# Mutating a nanobody against an OmpR/PhoB-type domain

The target is a bacterial OmpR/PhoB-type domain-containing protein: MNGLVIDKGRHRVTLHGLELQLTMTEFGILTLLAEKQGWVFSRQQIIDAVRGYDFLVTPRAVDVQIFGLRKKLGDFGTMIETVRGMGYRFKSQEEGNDSL

The starting nanobody, numbered sequentially along its chain, is: QVQLVESGGGLVQAGGSLKVSCAASGRTISFYAMAWFRQAPGKEREFVSGIDIDGDTDYADSVKGRFTISRDNTKNTVSLQMDSLKPEDTAVYYCAAEIAGAGDSWDPEDIDYWGQGTQVTVSS

Modelled complex:
Amino acid sequence: MNGLVIDKGRHRVTLHGLELQLTMTEFGILTLLAEKQGWVFSRQQIIDAVRGYDFLVTPRAVDVQIFGLRKKLGDFGTMIETVRGMGYRFKSQEEGNDSL
Amino acid sequence: QVQLVESGGGLVQAGGSLKVSCAASGRTISFYAMAWFRQAPGKEREFVSGIDIDGDTDYADSVKGRFTISRDNTKNTVSLQMDSLKPEDTAVYYCAAEIAGAGDSWDPEDIDYWGQGTQVTVSS
């Protein structure tokens, strides 16, 4: 069990039972990546998928959002992997206990 | 805001070894990709080595097998162990920090913070 629980219906993420305060954009990125674990999403694909109130306009803005998201995820920040020259992915897990 | 301060530069004979270190302050480097660049007189700043937040390393072809990058997030430092030094390694060595990004490998235009540099001189 990873201790990270993503509740899409309630737009809530908990880490080890404690609620994380994610922005709409951060939540969107996390859910996108976690739904297709191991899949590399380009920065443009992330921009296209996570259009909301926190508008992403450049590939660099995605990098800034990932930085903030990793910081909030604490020890789980390394579950979001950078694939240089290609994009980002959520680390593949052999078995998950996520409520995704 | 991250501030980067390099140390450990100096004069060394060809074939020798030198370790340069970079101390970061202001923020932890745990969520930054860290790198070393160098600039010789009359040349453009070039990538030497990088280390991502997960510990994956990368090296310029000219230094592979001779240089070793490492990071210590507890001490908030990154280091470059330079062995088998050659006169062509003479340069100012810059510590660099980048918010982890998916751009092309170690582009200097993507670096968010630079140190002031430390001189490494390798004599014949």

Every structure and outcome here is a computed prediction, and none comes from a measurement.

## The binder's loops between target F67 and R84

Round 1 makes two CDR3 mutations, I99->Y and W106->D. The binder's I99 rests against the target's F67, and W106 lies on the target's R84. Would this pair be expected to hurt the binder's grip?

Yes, predicted binding weakens, and the starting design remains the current lead. The variant cannot be placed reliably, so its contacts are unknown. Tyrosine may be too bulky at 99, or aspartate may be a poor substitute for a broad ring against arginine.

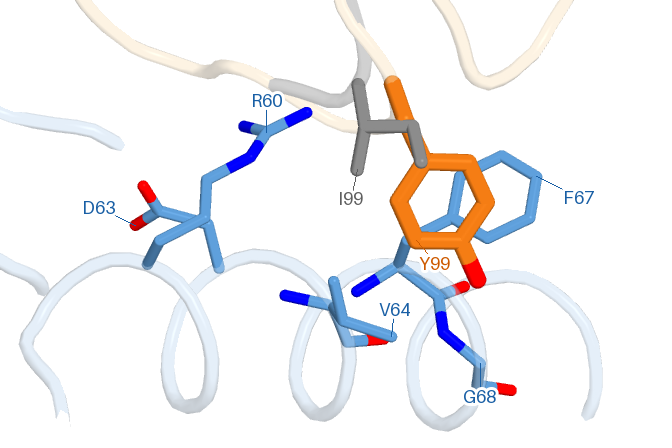
I99->Y near target R60, V64 and F67, with the variant laid onto the earlier pose; the old side chain is gray, the new one orange and the target's residues blue. The close-ups each come from a single predicted structure, whose polar contacts are dashed; only those that persist from model to model count as bonds in the text.

Round 2 combines F31->Y in CDR1 with A102->L in CDR3. The binder's F31 touches target F67, R70 and K71. Its A102 nestles against target R43, G87 and Y88, with backbone hydrogen bonds to D63, G85 and Y88. Should this variant be considered a downgrade?

Yes, a predicted downgrade, and both mutations are dropped. No trustworthy model of the complex emerges. Each mutation enlarges a residue already in contact, so crowding is plausible at either site.

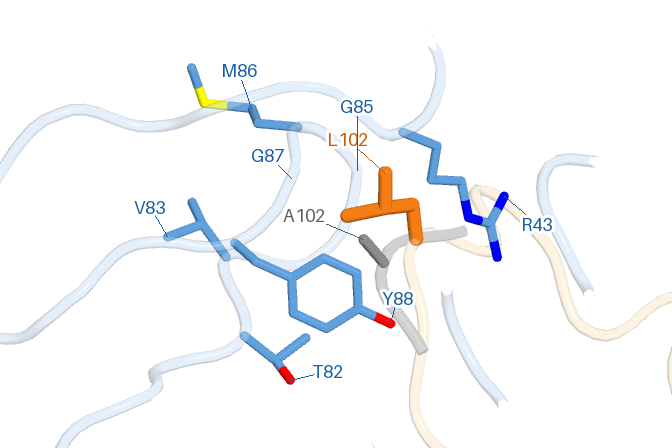
A102->L among target R43, G85, M86, G87 and Y88.

Round 3 makes A102->L alone, replacing the methyl group that sits against target R43, G87 and Y88. Is the predicted effect a gain, a loss or neutral?

A loss, and alanine stays. Again the binding mode is uncertain, but leucine by itself is enough to set the starting design back. Perhaps this version of the loop cannot accommodate it.

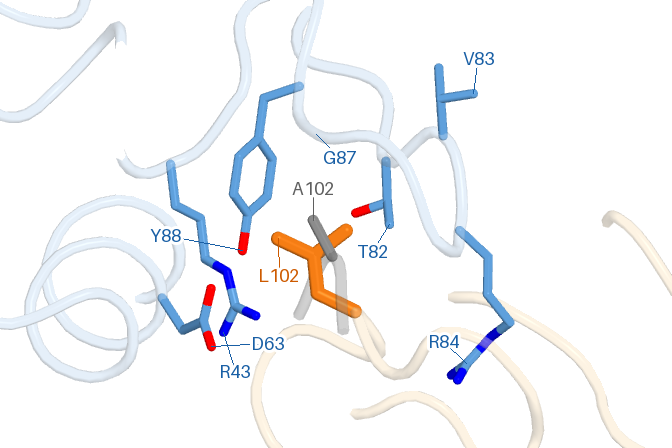
A102->L beside target R43, D63, G87 and Y88.

Round 4 makes W106->Q, exchanging the CDR3 ring that covers target R84 for a flexible amide. By the best estimate, does this strengthen, weaken or preserve binding?

It weakens binding, by this estimate, so the current lead is unchanged. There is no dependable structure to inspect. Tryptophan can stack against arginine's flat, charged end, and the starting design may rely on that support.

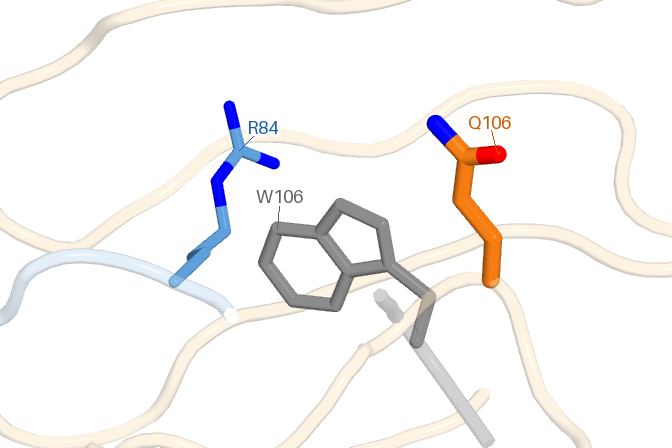
W106->Q next to target R84.

## CDR2 and CDR3 around target R70, T82 and Y88

Round 5 brings together D54->E in CDR2 and G101->N and D104->E in CDR3. The binder's D54 sits near a like charge, target E81. Its G101 only grazes target D63, T82, R84 and Y88, and its D104 brushes target R84 and G85. Would the trio loosen the modelled grip?

No, it is predicted to improve it, and the variant becomes the current lead. E54 forms a salt bridge with target R70, rests against E81 and hydrogen-bonds to the T82 backbone. N101 meets target D63, and E104 meets target G85. The binder's I99 adds contacts with target R60 and V64, while D52 loses its salt bridge to target R84. Longer side chains may be closing gaps, though no single mutation can take the credit.

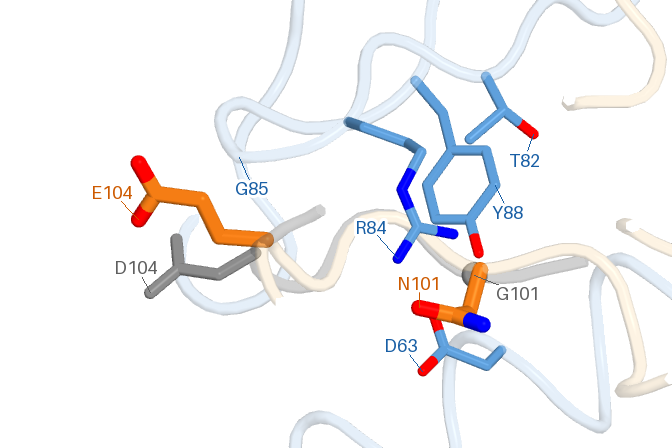
G101->N and D104->E near target D63, R84, G85 and Y88.

Round 6 makes A100->P in CDR3, where the alanine now only skims target D63, R70, T82 and Y88. Is this a step down from the current lead?

No, the prediction is a step up, and proline is carried forward. The P100 backbone hydrogen-bonds to target Y88. Its neighbours exchange some packing for hydrogen bonds: I99 and N101 lose packing against target D63, and I99 also against V64, while I99 bonds to target R60 and N101 to target R43 and R84. Proline restricts the backbone and probably steadies a loop shape that suits this surface.

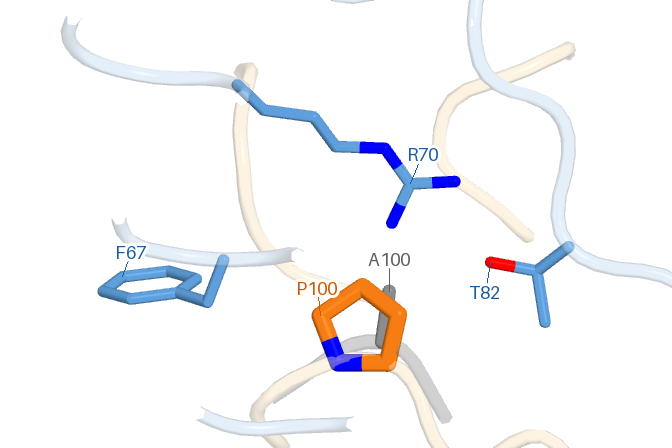
A100->P near target F67, R70 and T82.

Round 7 makes I53->L and E54->Q in CDR2, plus I99->L in CDR3. I53 leans on target R70, E54 engages target R70, E81 and T82, and I99 touches target R60 and F67. Should we expect a gain, a loss or no change?

A large predicted loss, and none is kept. The variant finds no convincing position on the target. Removing the charge at 54 or moving a branch point at 53 or 99 could contribute, but these effects cannot be separated.

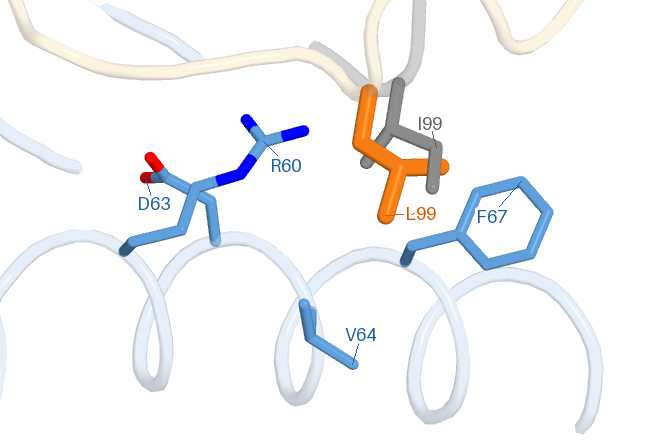
I99->L beside target R60, D63, V64 and F67.

Round 8 pairs I53->Y in CDR2 with D112->N in CDR3. The isoleucine contacts target R70, and the aspartate forms a salt bridge with target R60. Is binding estimated to strengthen, weaken or hold?

It is estimated to strengthen, giving a new current lead. Y53 keeps the contact with target R70 and reaches G77 and T78, hydrogen-bonding to their backbones. E54 engages target T82 more fully and I99 regains target V64, although P100 loses its bond to target Y88. N112 scarcely reaches target R60. Tyrosine's reach and hydroxyl seem the likelier source of the gain, but neither mutation is tested alone.

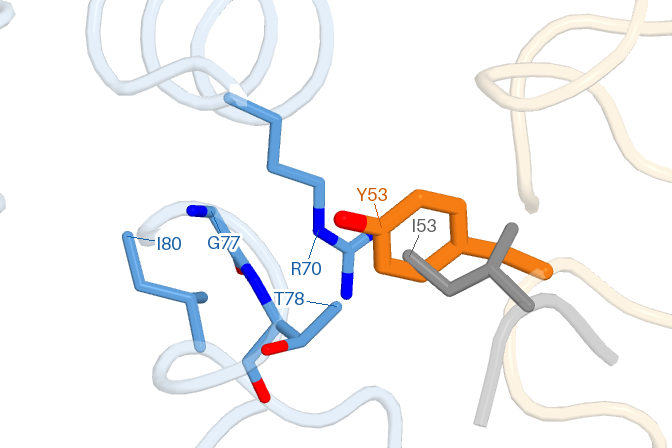
I53->Y near target R70, G77, T78 and I80.

Round 9 makes E54->D, shortening the CDR2 side chain that pairs with target R70 and touches E81 and T82. Would this harm the predicted hold on the target?

No, binding is expected to stay about the same, and the current lead keeps E54. D54 retains only the hydrogen bond to the target's T82 backbone. The salt bridge therefore seems to add little here, which is a reason for caution in crediting it for round 5.

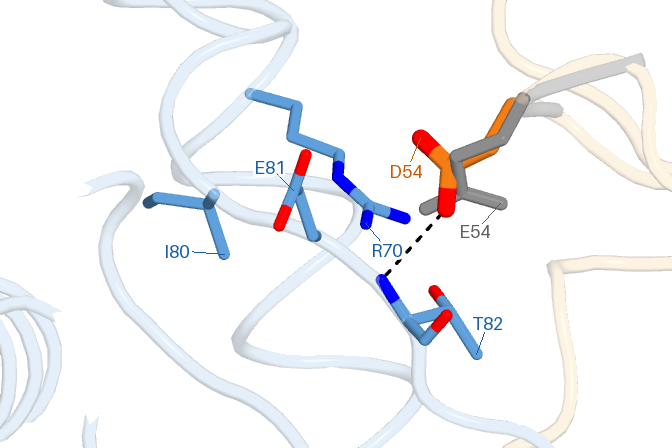
E54->D beside target R70, E81 and T82.

## Target R60, F67 and the R84 loop

Round 10 makes G103->S and D110->E in CDR3. G103 has only glancing contact with target R43, R84 and G85, as does D110 with target R60. Does the variant count as a downgrade?

Yes, a computed downgrade, and it is set aside. The S103 backbone bonds to target R84 and E110 forms a salt bridge with target R60, while P100 regains target Y88 and N101 target D63. However, I99 loses its contacts with target R60 and V64. The new interactions may come at the expense of more useful ones.

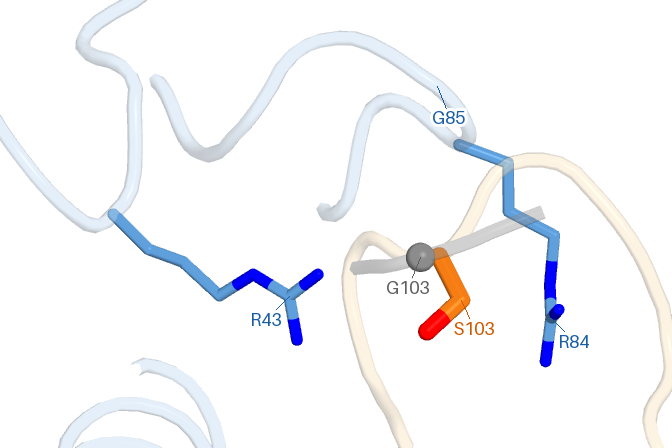
G103->S near target R43, R84 and G85.

Round 11 tries W106->Q in the current lead, whose CDR3 tryptophan still lies against target R84. In this setting, is the prediction gain, loss or neutral?

Loss, and a large one, so W106 stays. The modelled complex is too uncertain to interpret. As in round 4, an amide apparently cannot replace the ring's broad contact with arginine.

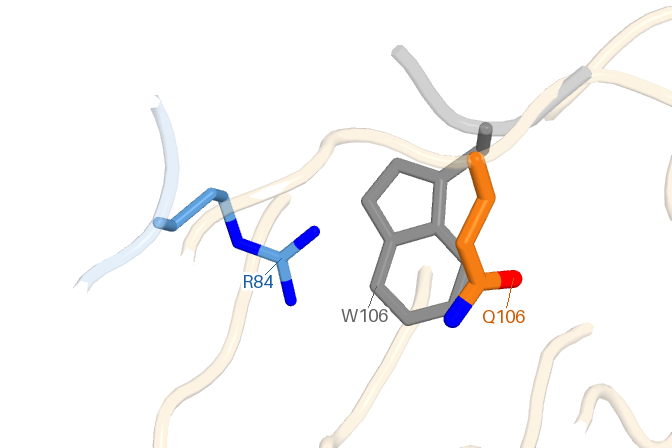
W106->Q by target R84, with the variant laid onto the earlier pose.

Round 12 makes Y32->D in CDR1, where the tyrosine rests on the target's helical residue F67. What is the best estimate: stronger, weaker or unchanged binding?

Far weaker, by this estimate, and Y32 is retained. No reliable arrangement is found for the variant. A short, charged side chain is probably a poor partner for the nonpolar ring that tyrosine helps to cover.

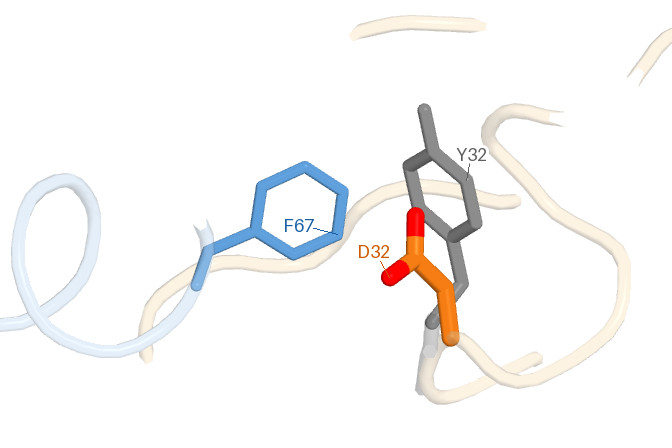
Y32->D by target F67, with the variant laid onto the earlier pose.

Round 13 combines Y53->Q in CDR2 with G103->W in CDR3. Y53 spans target R70, G77 and T78, whereas G103 hardly meets target R43, R84 and G85. Would these mutations be expected to damage the grip?

Yes, predicted binding falls sharply, and both are discarded. Q53 bonds to target T82 but gives up the tyrosine's contacts. W103 presses against target R43, G85 and M86, and E104 gains a salt bridge with target R84, yet the binder's E54, P100 and N101 each lose a hydrogen bond. The missing tyrosine, a CDR3 disturbed by tryptophan, or both could be responsible.

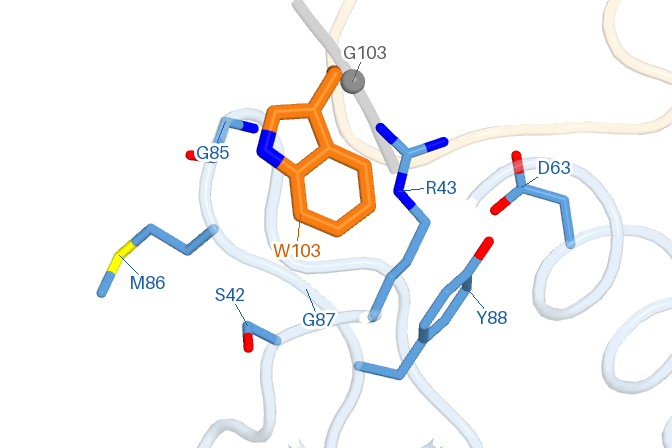
G103->W among target R43, G85, M86 and Y88.

Round 14 makes A102->L in the current lead. The CDR3 alanine sits against target R43, G87 and Y88, and its backbone bonds to target D63 and G85. Should we regard this as a downgrade?

No, it is a predicted upgrade and becomes the current lead. L102 keeps the alanine's packing and the bond to target G85, though not the bond to D63, and spreads onto G85 and M86. The binder's D56 and D58 now engage target R84 as W106 leaves it. E104 forms a salt bridge with target R43, which loses its bond to N101.

The same mutation is a predicted loss in round 3. The intervening mutations, perhaps the neighbouring P100 and N101, may position the loop so that leucine fits.

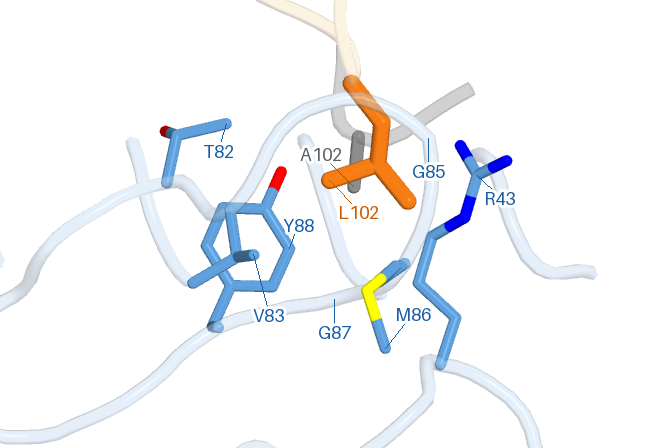
A102->L near target R43, G85, M86, G87 and Y88.

Round 15 makes D56->E, lengthening a CDR2 acid that lies against target R84. Is the modelled change a gain, a loss or neutral?

Neutral, and D56 remains. E56 rests on the same arginine, suggesting that this flexible partner accommodates either length.

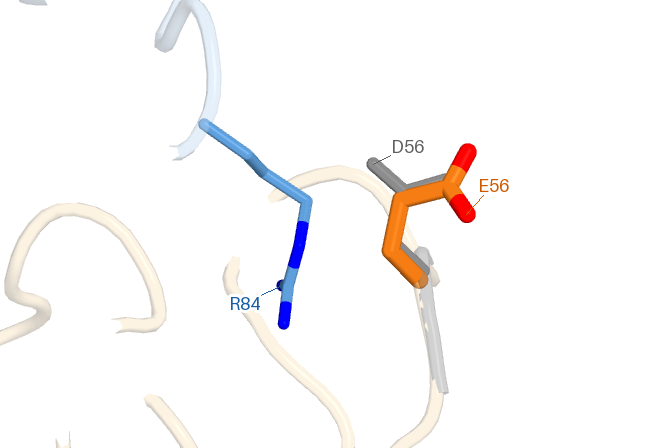
D56->E next to target R84.

## The target's helices at R43, D63 and R70

Round 16 makes G103->K and E104->Q in CDR3. G103 just brushes target R84, while E104 pairs with target R43 and sits near the like-charged D63. Would you estimate that binding rises, falls or holds?

It is predicted to fall, so the current lead stands. K103 only grazes target R43 and G85, Q104 only grazes target R84, and D56 loses its packing on that arginine. The lost salt bridge and a more positive loop beside the target's arginines probably outweigh any relief of repulsion from D63.

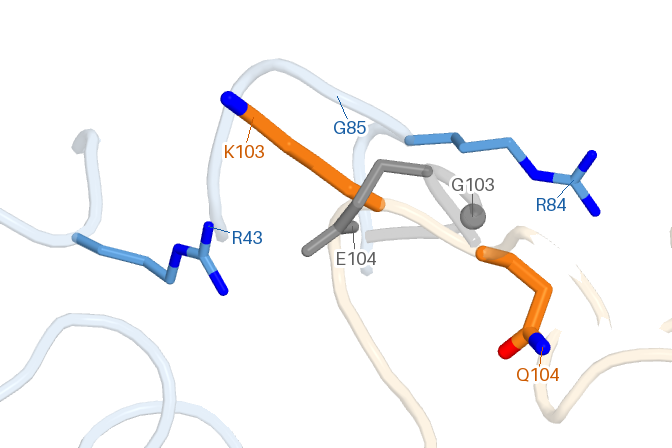
G103->K and E104->Q near target R43, R84 and G85.

Round 17 makes Y32->M in CDR1 with Y53->Q and E54->H in CDR2. Y32 contacts target F67, Y53 contacts target R70, G77 and T78, and E54 engages target R70 and T82. Would the computed grip suffer?

Yes, severely, and all three are rejected. The complex cannot be modelled with confidence. Losing both tyrosines is a plausible cause, consistent with rounds 12 and 13, although histidine may contribute.

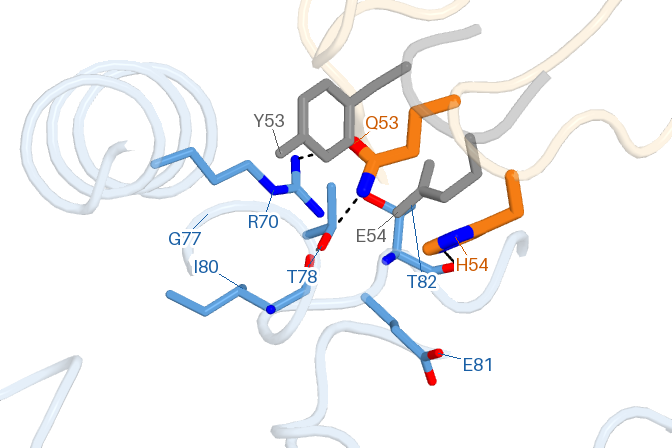
Y53->Q and E54->H near target R70, G77, T78 and T82.

Round 18 makes F31->L in CDR1, D58->K in CDR2 and D110->Y in CDR3. F31 lies against target F67, R70 and K71, D58 forms a salt bridge with target R84, and D110 scarcely meets target R60. Is this a step backward?

Yes, according to the prediction, and nothing is carried forward. L31 touches the same residues as phenylalanine, and Y110 remains peripheral. K58 loses the salt bridge, and Y53 lets go of target T78. Reversing a charge beside target R84 is the clearest suspect, though it is not isolated.

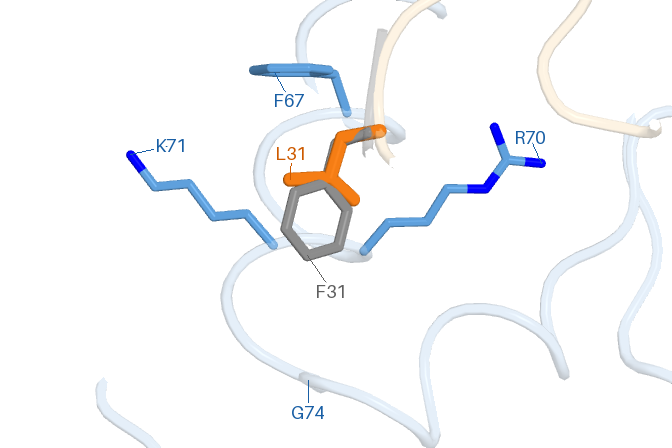
F31->L beside target F67, R70, K71 and G74.

Round 19 makes N101->E in CDR3. In the current lead, the asparagine makes only slight contact with target R60, D63, T82 and Y88. Is the expected effect a gain, a loss or neutral?

A large predicted loss, so N101 is kept. E101 also makes little contact, but two salt bridges present in the current lead disappear: D52 with target R84, and E104 with target R43. An extra negative charge near target D63 may displace the loop, although the residue's own contacts do not explain so large an effect.

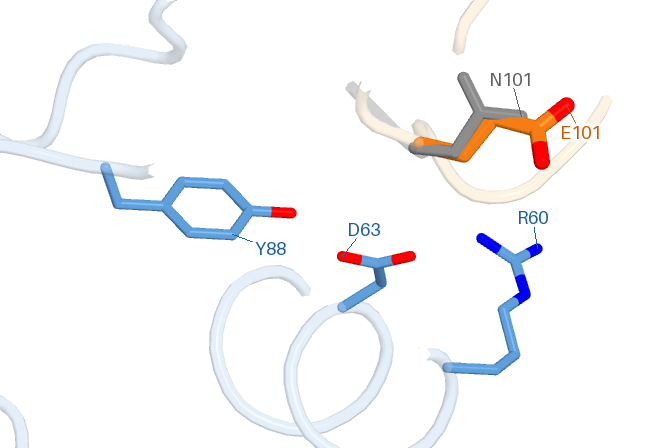
N101->E near target R60, D63 and Y88.

## The whole interface

The best design comes from round 14 and is predicted to bind far better than the start, with a confidently modelled interface. It carries I53->Y, D54->E, A100->P, G101->N, A102->L, D104->E and D112->N.

Its sequence is: QVQLVESGGGLVQAGGSLKVSCAASGRTISFYAMAWFRQAPGKEREFVSGIDYEGDTDYADSVKGRFTISRDNTKNTVSLQMDSLKPEDTAVYYCAAEIPNLGESWDPEDINYWGQGTQVTVSS

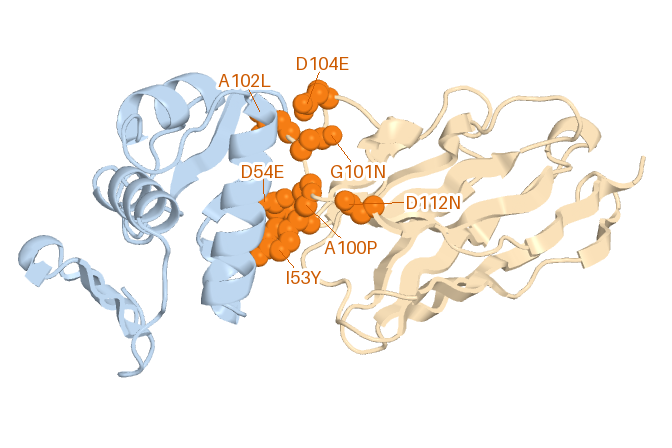
The final complex, with the target pale blue, the binder pale orange and the side chains that differ from the start as orange spheres.

Along the target's helices, the predictions favor nonpolar cover for F67, supplied by the binder's F31, Y32, I99 and P100. They also favor designs with tyrosine at binder position 53, reaching from target R70 to the backbone of G77 and T78. Either acid serves at position 54.

Around target R43 and G85 to Y88, the favored CDR3 has proline at 100, neutral asparagine at 101 and glycine at 103. Leucine at 102 helps in that later setting but hurts in the starting design. Acidic binder residues at 52, 56, 58 and 104 complement target R84 and R43. W106 matters while it covers R84, and its replacement is untested once L102 is in place.

The predictions argue against an acid at binder position 32 or 101. Less certainly, because the mutations come in combinations, they also argue against lysine at 58, glutamine at 53 and larger residues at 103. An added salt bridge alone does not guarantee a better prediction, so each contact is best weighed against what the neighbouring residues give up.